Variants of a nanobody designed against Negativicutes Cas2

The starting design was a 123-residue nanobody (VHH) modelled against the CRISPR-associated endoribonuclease Cas2 from Negativicutes.

Target sequence: MEFVAADERRYIVLVIYDIVDNKRRNRMVTCVERYGIRVQKSAFEAFLSKKKYERLVEETSRLIDLETDSLRIYLLADHTSVRSWGVGDRHIEDVIIF

Starting design: EVQLVESGGGVVQPGRSLRLSCAASGFSWDFGSMHWVRQAPGKGLEWIGNILPASITHYNPSLKSLVTISRDDSTNTLYLQMNSLRAEDTAIYYCARADFLVVLIDVSLLQYWGKGTLVTVSS

Structure prediction before any mutation:
């Protein structure tokens, strides 16, 4: 009995990037928004199959200039909790765990 | 348990090529990133490059034309091919891993490290 095709496992994915160039950053945002939602200016969350995760990795990793930029992609456990805090008239949020 | 064991180091003449191996176990090759890092005598750690799932590679721009990273999933082995070796390539070479994907030159996020293999380039 094969589970892969009929019961495809999904992963909670957190993408964090720091991209200096405005055009490259816009291309990254356009890319990651095809997969899920932006949770901060440079942080994005998605719930993806293994295939979509691999495609996301391939597409996002090609957008980075190693001299100025960084990219991290985390796989989170299904039961991962999130804490956030805000101050003043606007929330200042620290949503990133891992 | 993640285990990383480098091999293939030794003394080599300038201008020659050398391939290093890293026997790796205890993790899924479908996730995270594998890296090569080196440390020359008296110097800090220098990131060489990585390999991601689907064999996507990134290299330190200063080394890009001299190195190739590859992997063999059937043997769980990571390779570093080095060409046209120079005396300044003398270093301890480390295999390293992060369980999350890392694309940046900074080695501070690498979670697991081998003990390294010494490469000495001398005539």
């Amino acid at each position: 009995m094969e589970f892969v095709a009929a019961d495809e496992r999904r992963y909670i994915v957190l993408v964090i990037y720091d991209i200096v160039d405005n055009k490259r950053r816009n291309r990254m945002v356009t890319c990651v928004e095809r997969y899920g939602i932006r949770v901060q200016k440079s942080a994005f969350e998605a719930f993806l199959s293994k295939k979509k995760y691999e495609r996301l990795v391939e597409e996002t990793s090609r957008l980075i200039d190693l001299e100025t930029d960084s990219l991290r992609i985390y796989l989170l456990a299904d039961h991962t909790s999130v804490r956030s805090w805000g101050v003043g008239d606007r929330h200042i949020e620290d949503v990133i765990i891992f | 348990e993640v285990q990383l064991v480098e091999s293939g180091g030794g003394v080599v003449q300038p201008g020659r090529s050398l391939r290093l191996s890293c026997a790796a176990s205890g993790f899924s090759w479908d996730f995270g990133s594998m890296h090569w890092v080196r440390q020359a005598p008296g110097k800090g750690l220098e990131w060489i490059g990585n390999i991601l799932p689907a064999s996507i590679t990134h290299y330190n721009p200063s080394l890009k034309s001299l190195v190739t990273i590859s992997r063999d999933d059937s043997t769980n082995t990571l390779y570093l091919q080095m060409n046209s070796l120079r005396a300044e390539d003398t270093a301890i070479y480390y295999c390293a891993r992060a369980d999350f994907l890392v694309v940046l030159i900074d080695v501070s996020l690498l979670q697991y490290w081998g003990k390294g293999t010494l490469v000495t380039v001398s005539s």

All structures and outcomes described here were computed, and none was verified experimentally. Numbering is sequential along each chain and follows no antibody scheme.

The binder's CDR3 lay along a target strand, with Leu101 and Val103 forming backbone hydrogen bonds to target Ile73 and Leu71, respectively. Around this pairing, binder Phe100, Leu104, Ile105 and Leu109 covered a surface made up of target Leu66, Ser70, Arg72 and Tyr74. In CDR1, Asp30 formed a salt bridge with target Lys50, while Phe31 rested against target Tyr11, Tyr53 and Leu75. Ile56 and His58 of CDR2 met a target helix at Glu58 and Ser61, and framework residues Trp47 and Pro61 met a target loop at Leu66 and Glu67.

(1) Introduced into the starting design, Ile105→Leu did not appreciably alter predicted binding. Isoleucine at this CDR3 position had packed against target Leu66, whereas leucine only grazed it, suggesting that this contact contributed little. The change was not kept.

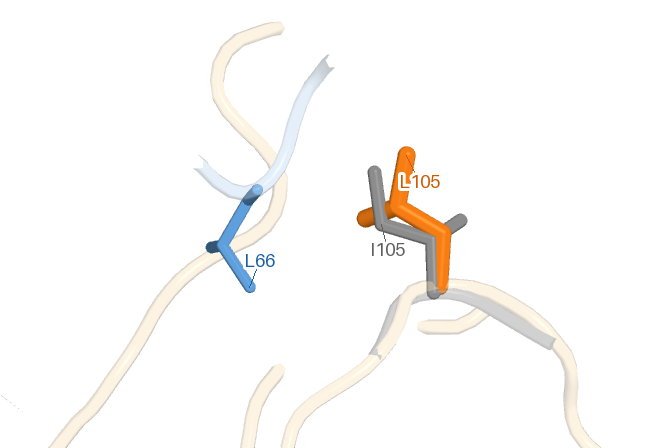
Ile105→Leu beside target Leu66, with the old side chain in gray, the new one in orange and the target in blue. Each close-up shows one of several predicted models, with close polar atoms joined by dashes; the text counts only contacts that most of the models share.

(2) Leu101→Val was predicted to give a large gain in affinity over the starting design. Both side chains lay against target Val57 and Ile73, and the backbone hydrogen bond to Ile73 persisted, while binder Ile105 loosened from target Leu66. These contacts did not explain the gain. Valine is shorter and β-branched, so it may have fitted better between helix and strand while favoring the extended backbone needed for pairing. This variant became the best design so far.

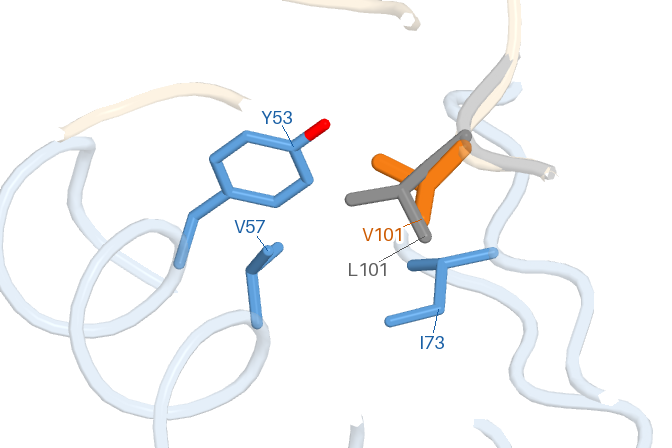
Leu101→Val with target Tyr53, Val57 and Ile73.

(3) The computed outcome for Phe31→Tyr + Val101→Ala + Ile105→Tyr, relative to the best design so far, was a large loss of binding. The variant could not be placed reliably on the target, so its contacts were unknown. Alanine may have left a gap beside target Val57 and Ile73, or either tyrosine may have fitted poorly, but the effects could not be separated. None of the changes was kept.

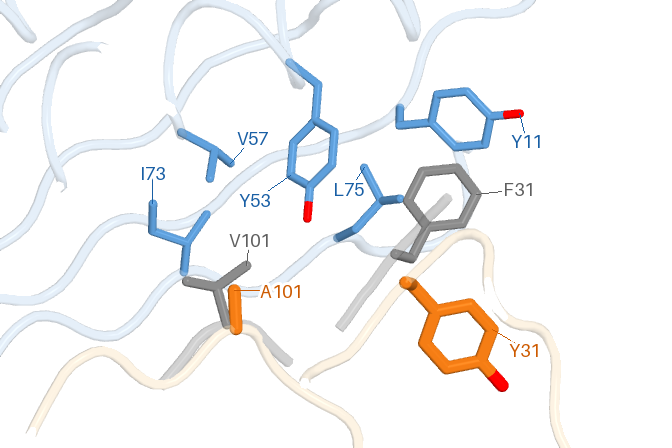
Val101→Ala and Phe31→Tyr with target Tyr11, Tyr53, Val57, Ile73 and Leu75.

(4) Phe100→Glu + Leu104→Met + Ile105→Met, all in CDR3, left the nanobody a stronger predicted binder than the best design so far. Met104 kept the contact with target Ser70 and also reached Arg72, and Met105 restored packing against target Leu66. Glu100 stayed against target Tyr74 but lost the contact with Arg72, forming no salt bridge despite the opposite charges. Elsewhere, binder Phe31 picked up target Lys50. The flexible methionines may have followed the surface more closely, although no change was tested alone. All three were carried forward.

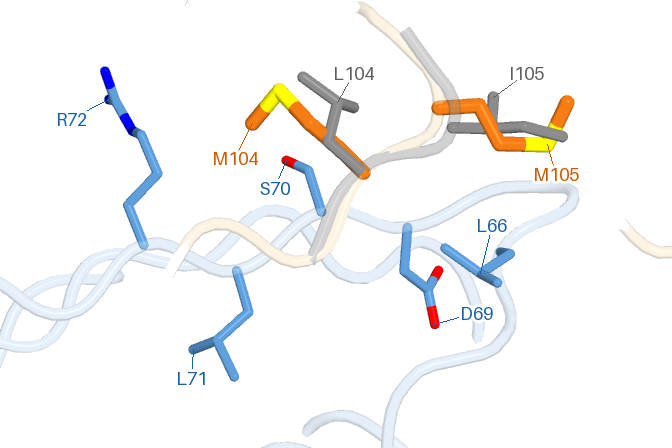
Leu104→Met and Ile105→Met with target Leu66, Asp69, Ser70, Leu71 and Arg72.

(5) Modelled binding after Val103→Tyr was far worse than that of the best design so far. This CDR3 valine had nestled against target Ile64 and Leu71 while pairing with the Leu71 backbone. No dependable arrangement of the complex emerged with tyrosine. Its ring was plausibly too bulky for a site where the two backbones must lie close together. Val103 was retained.

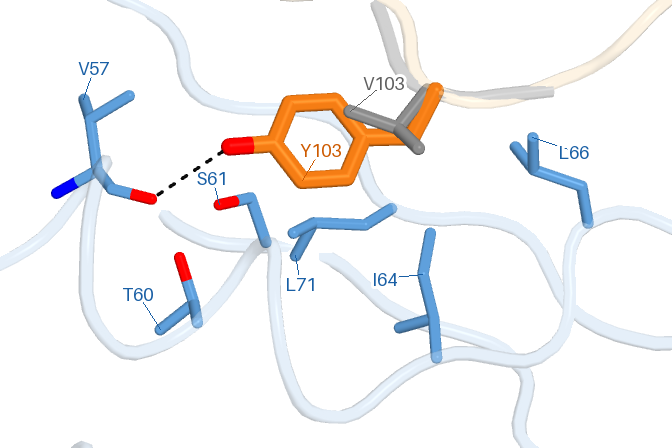
Val103→Tyr with target Val57, Thr60, Ser61, Ile64, Leu66 and Leu71.

(6) Placed alone in the best design so far, Phe31→Tyr impaired predicted binding. The CDR1 ring still met target Lys50, Tyr53 and Leu75 but no longer packed against Tyr11. Since tyrosine adds only a hydroxyl, that group may have shifted the ring or been costly to bury in a largely nonpolar patch. Phe31 was retained.

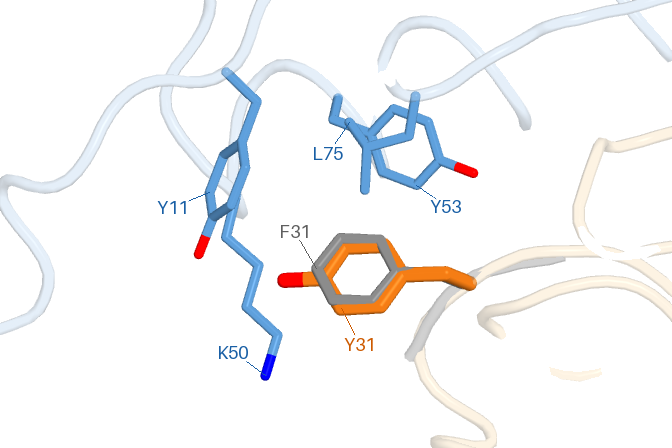
Phe31→Tyr with target Tyr11, Lys50, Tyr53 and Leu75.

(7) His58→Asn was predicted to make no real difference to the affinity of the best design so far. The CDR2 histidine had leaned on target Ser61 and hydrogen-bonded to its backbone, whereas asparagine only brushed Ser61 and Leu66. Binder Pro53 gained contact with target Tyr53, and binder Phe31 lost target Lys50. The histidine's hydrogen bond therefore appeared dispensable, or its loss was offset elsewhere. The change was not adopted.

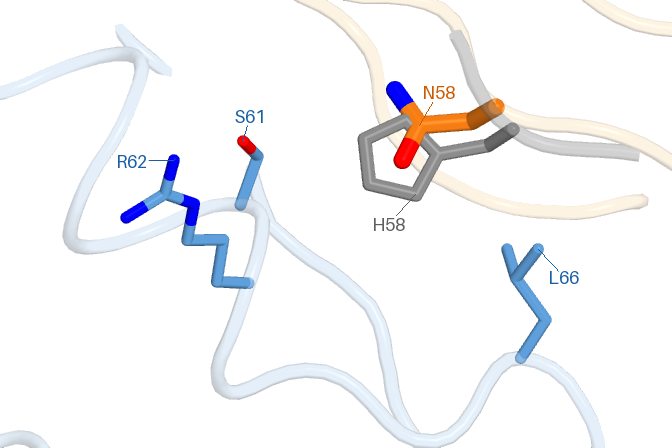
His58→Asn with target Ser61, Arg62 and Leu66.

(8) For Val101→Tyr, the computed outcome against the best design so far was a large loss of binding. Valine had sat against target Val57 and Ile73, but the tyrosine variant had no trustworthy placement. The ring probably exceeded the space available, consistent with the advantage of valine over leucine. Val101 was retained.

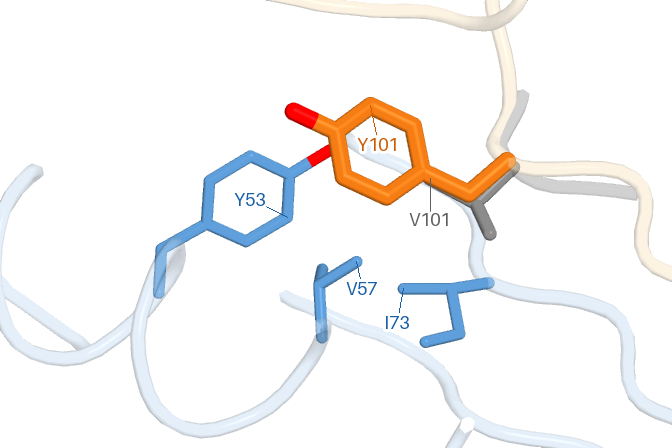
Val101→Tyr with target Tyr53, Val57 and Ile73.

(9) Gly32→Leu + His58→Tyr + Val103→Ile made the nanobody a much weaker predicted binder than the best design so far. Leu32 in CDR1, like glycine, hardly reached target Tyr53. Tyr58 kept the hydrogen bond to the target Ser61 backbone, added bonds to its side chain and the Arg62 backbone, and met Leu66. Ile103 stayed paired with target Leu71 but exchanged Ile64 for Ser61. Elsewhere, binder Phe31 and Glu100 gained hydrogen bonds, while Met104 lost target Arg72. The contacts gave no clear reason for the loss, though strain from replacing glycine or enlarging residue 103 was possible. The variant was discarded.

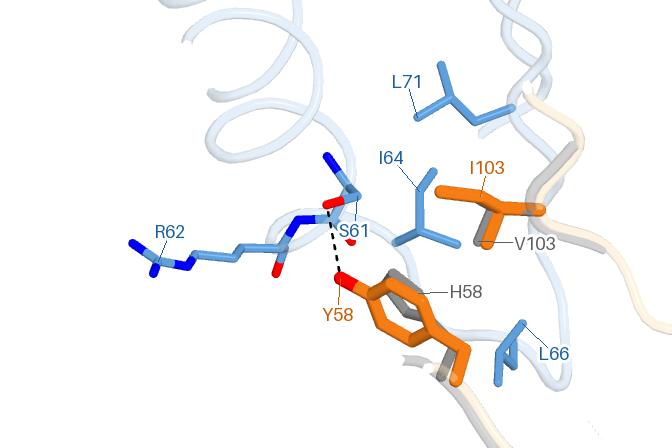
Val103→Ile and His58→Tyr with target Ser61, Arg62, Ile64, Leu66 and Leu71.

(10) After His58→Arg + Val101→Met + Leu109→Gly, expected binding fell far below that of the best design so far. The original residues had engaged the target's Ser61, its Val57 and Ile73, and its Arg72, respectively, but the new complex was too uncertain to interpret. Crowding by methionine would fit the other results at position 101, although glycine could also have loosened CDR3, and a role for arginine was not excluded. None of the changes was kept.

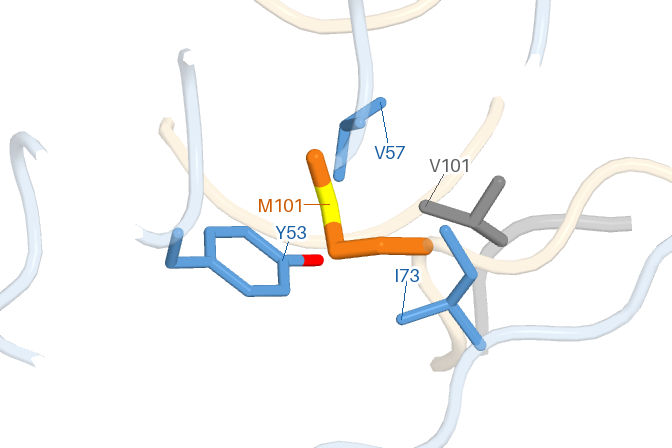
Val101→Met, with the variant overlaid on the earlier design's pose, beside target Tyr53, Val57 and Ile73.

(11) Swapped into the best design so far, Glu100→Leu strengthened predicted binding. Glutamate had packed only against target Tyr74, while leucine reached Arg72 as well. Binder Pro61 also gained contact with target Leu66. A nonpolar side chain probably suited the tyrosine ring and the aliphatic part of the arginine better than a carboxylate did. This variant became the best design so far.

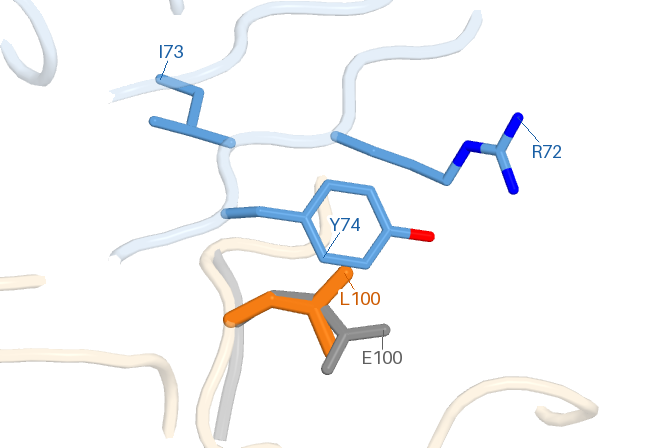
Glu100→Leu with target Arg72, Ile73 and Tyr74.

(12) Asp30→Tyr + Leu100→Trp + Val101→Leu was predicted to cost the best design so far much of its affinity. Tyr30 traded the salt bridge with target Lys50 for a hydrogen bond to Glu54, and Trp100 lost target Arg72. Binder Phe31 withdrew from target Lys50 and Tyr53, and a hydrogen bond from the binder's Gly32 backbone to target Tyr53 disappeared. Leu101 made the same contacts as valine, but variant 2 suggested that it contributed to the loss. The changes were rejected.

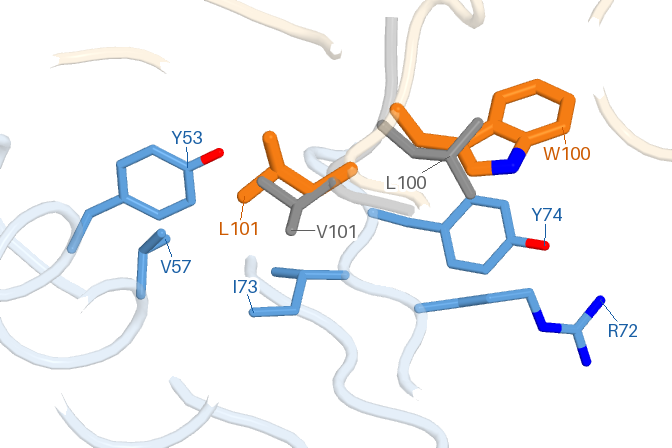
Val101→Leu and Leu100→Trp with target Tyr53, Val57, Arg72, Ile73 and Tyr74.

(13) The modelled result of Asp30→Tyr + Phe31→Ile + Leu100→Trp was a large loss of binding relative to the best design so far. Tyr30 touched target Lys50 without the salt bridge, Ile31 held only Leu75 of the target patch that phenylalanine had covered, and Trp100 again met target Tyr74 without Arg72. The binder also lost the Gly32 hydrogen bond and the contact of Pro61 with target Leu66. A looser CDR1 was a plausible cause but could not be separated from the effect of tryptophan. The variant was discarded.

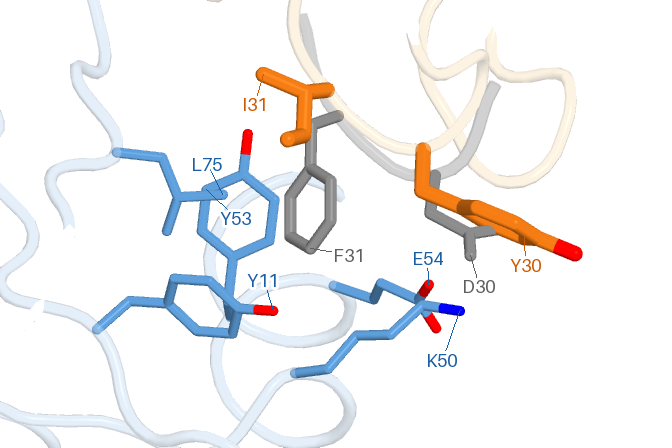
Asp30→Tyr and Phe31→Ile with target Tyr11, Lys50, Tyr53, Glu54 and Leu75.

(14) Phe31→Tyr + His58→Ser + Leu100→Trp left a far weaker predicted binder than the best design so far. Tyr31 hydrogen-bonded to target Tyr11 but packed only against Leu75, Ser58 lost target Ser61, and Trp100 lost target Arg72. Binder Ile56 gained target Val57, while the binder's Gly32 hydrogen bond disappeared. Tyr31 had been unfavorable alone and probably contributed here, its new hydrogen bond apparently failing to offset the lost packing. None of the changes was kept.

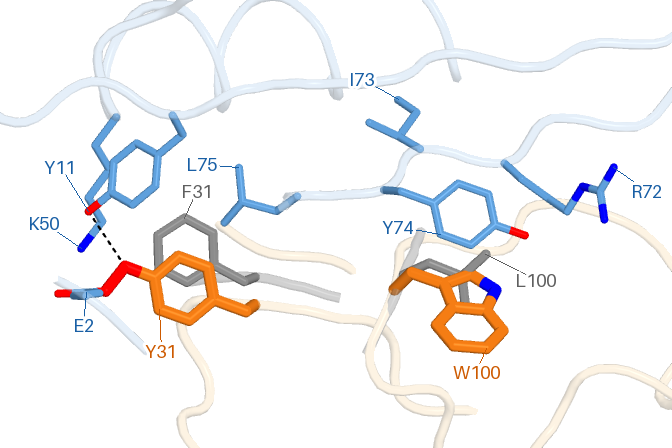
Phe31→Tyr and Leu100→Trp with target residues including Tyr11, Lys50, Arg72, Tyr74 and Leu75.

(15) Computed binding after Ile56→Thr + Val101→Glu + Val102→Tyr was much poorer than that of the best design so far. Thr56 in CDR2 largely withdrew from target Glu58. In CDR3, Tyr102 reached target Arg72, whereas valine had only skimmed Leu71. Glu101 preserved the valine's contacts and added packing and a hydrogen bond with target Tyr53, but binder Phe31, Gly32 and Pro61 lost interactions. Burying a charge beside target Val57 and Ile73 may have been costly, though that change was not isolated. The variant was discarded.

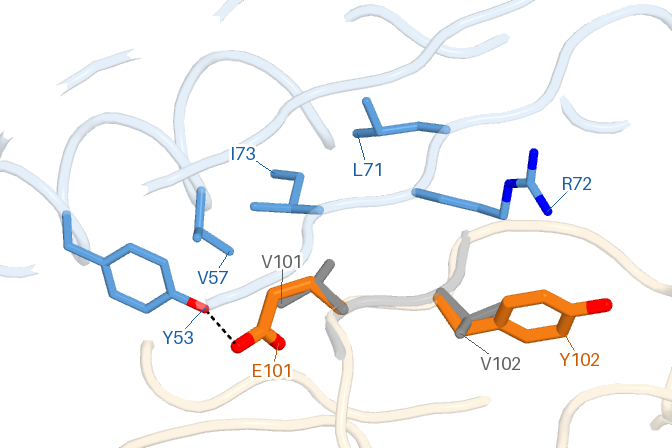
Val101→Glu and Val102→Tyr with target Tyr53, Val57, Leu71, Arg72 and Ile73.

(16) Introduced into the best design so far, Val101→Asn severely impaired predicted binding. Asparagine kept the backbone pairing and the contacts with target Val57 and Ile73, and it hydrogen-bonded to target Tyr53. However, binder Gly32 lost its own bond to that tyrosine, and binder Phe31 lost target Lys50. The new bond probably did not repay the cost of removing an amide from water at a nonpolar site. Val101 was retained.

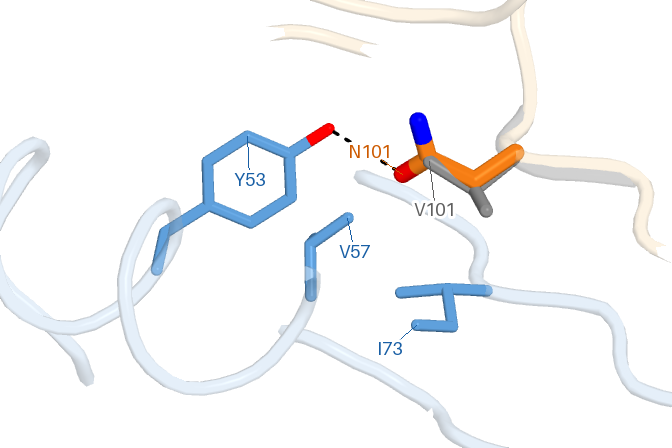
Val101→Asn with target Tyr53, Val57 and Ile73.

The best design overall was variant 11, which differed from the start by Phe100→Leu + Leu101→Val + Leu104→Met + Ile105→Met. It was predicted to bind far better than the starting design, and its interface was modelled with confidence.

Final design: EVQLVESGGGVVQPGRSLRLSCAASGFSWDFGSMHWVRQAPGKGLEWIGNILPASITHYNPSLKSLVTISRDDSTNTLYLQMNSLRAEDTAIYYCARADLVVVMMDVSLLQYWGKGTLVTVSS

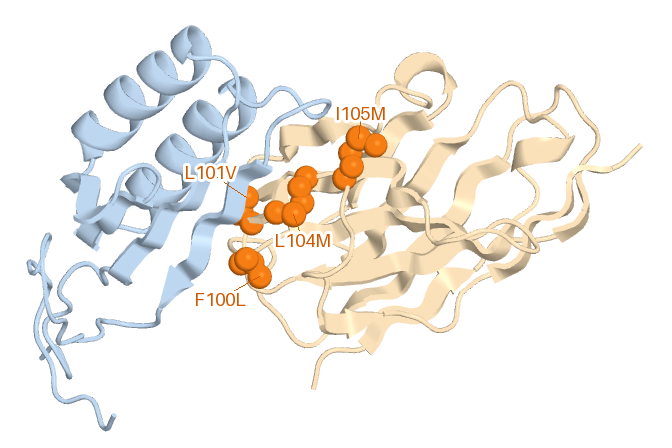
The whole final complex, with the target in pale blue, the binder in pale orange and side chains that differ from the start as orange spheres.

The predictions favored a CDR3 that paired with the target strand at Leu71 and Ile73 through compact, nonpolar residues. Binder position 101 gave the clearest evidence, with valine far ahead of leucine, tyrosine and asparagine in single changes. Valine likewise far outperformed tyrosine at 103. At 100, leucine spanning target Arg72 and Tyr74 was preferred to glutamate. Methionines at 104 and 105, covering target Ser70, Arg72 and Leu66, were supported only as part of a combined change.

Outside CDR3, the predictions favored phenylalanine at binder position 31, against target Tyr11, Lys50, Tyr53 and Leu75. The best design also kept its Asp30 salt bridge and Gly32 backbone hydrogen bond, although neither position was tested alone, while position 58 tolerated asparagine. The features to avoid were bulk at 101 or 103, polarity at 101 and a hydroxyl on the ring at 31. Tryptophan at 100 was also suspect, but appeared only alongside other changes. Added side-chain hydrogen bonds did not rescue predicted binding in variants that disturbed these nonpolar positions.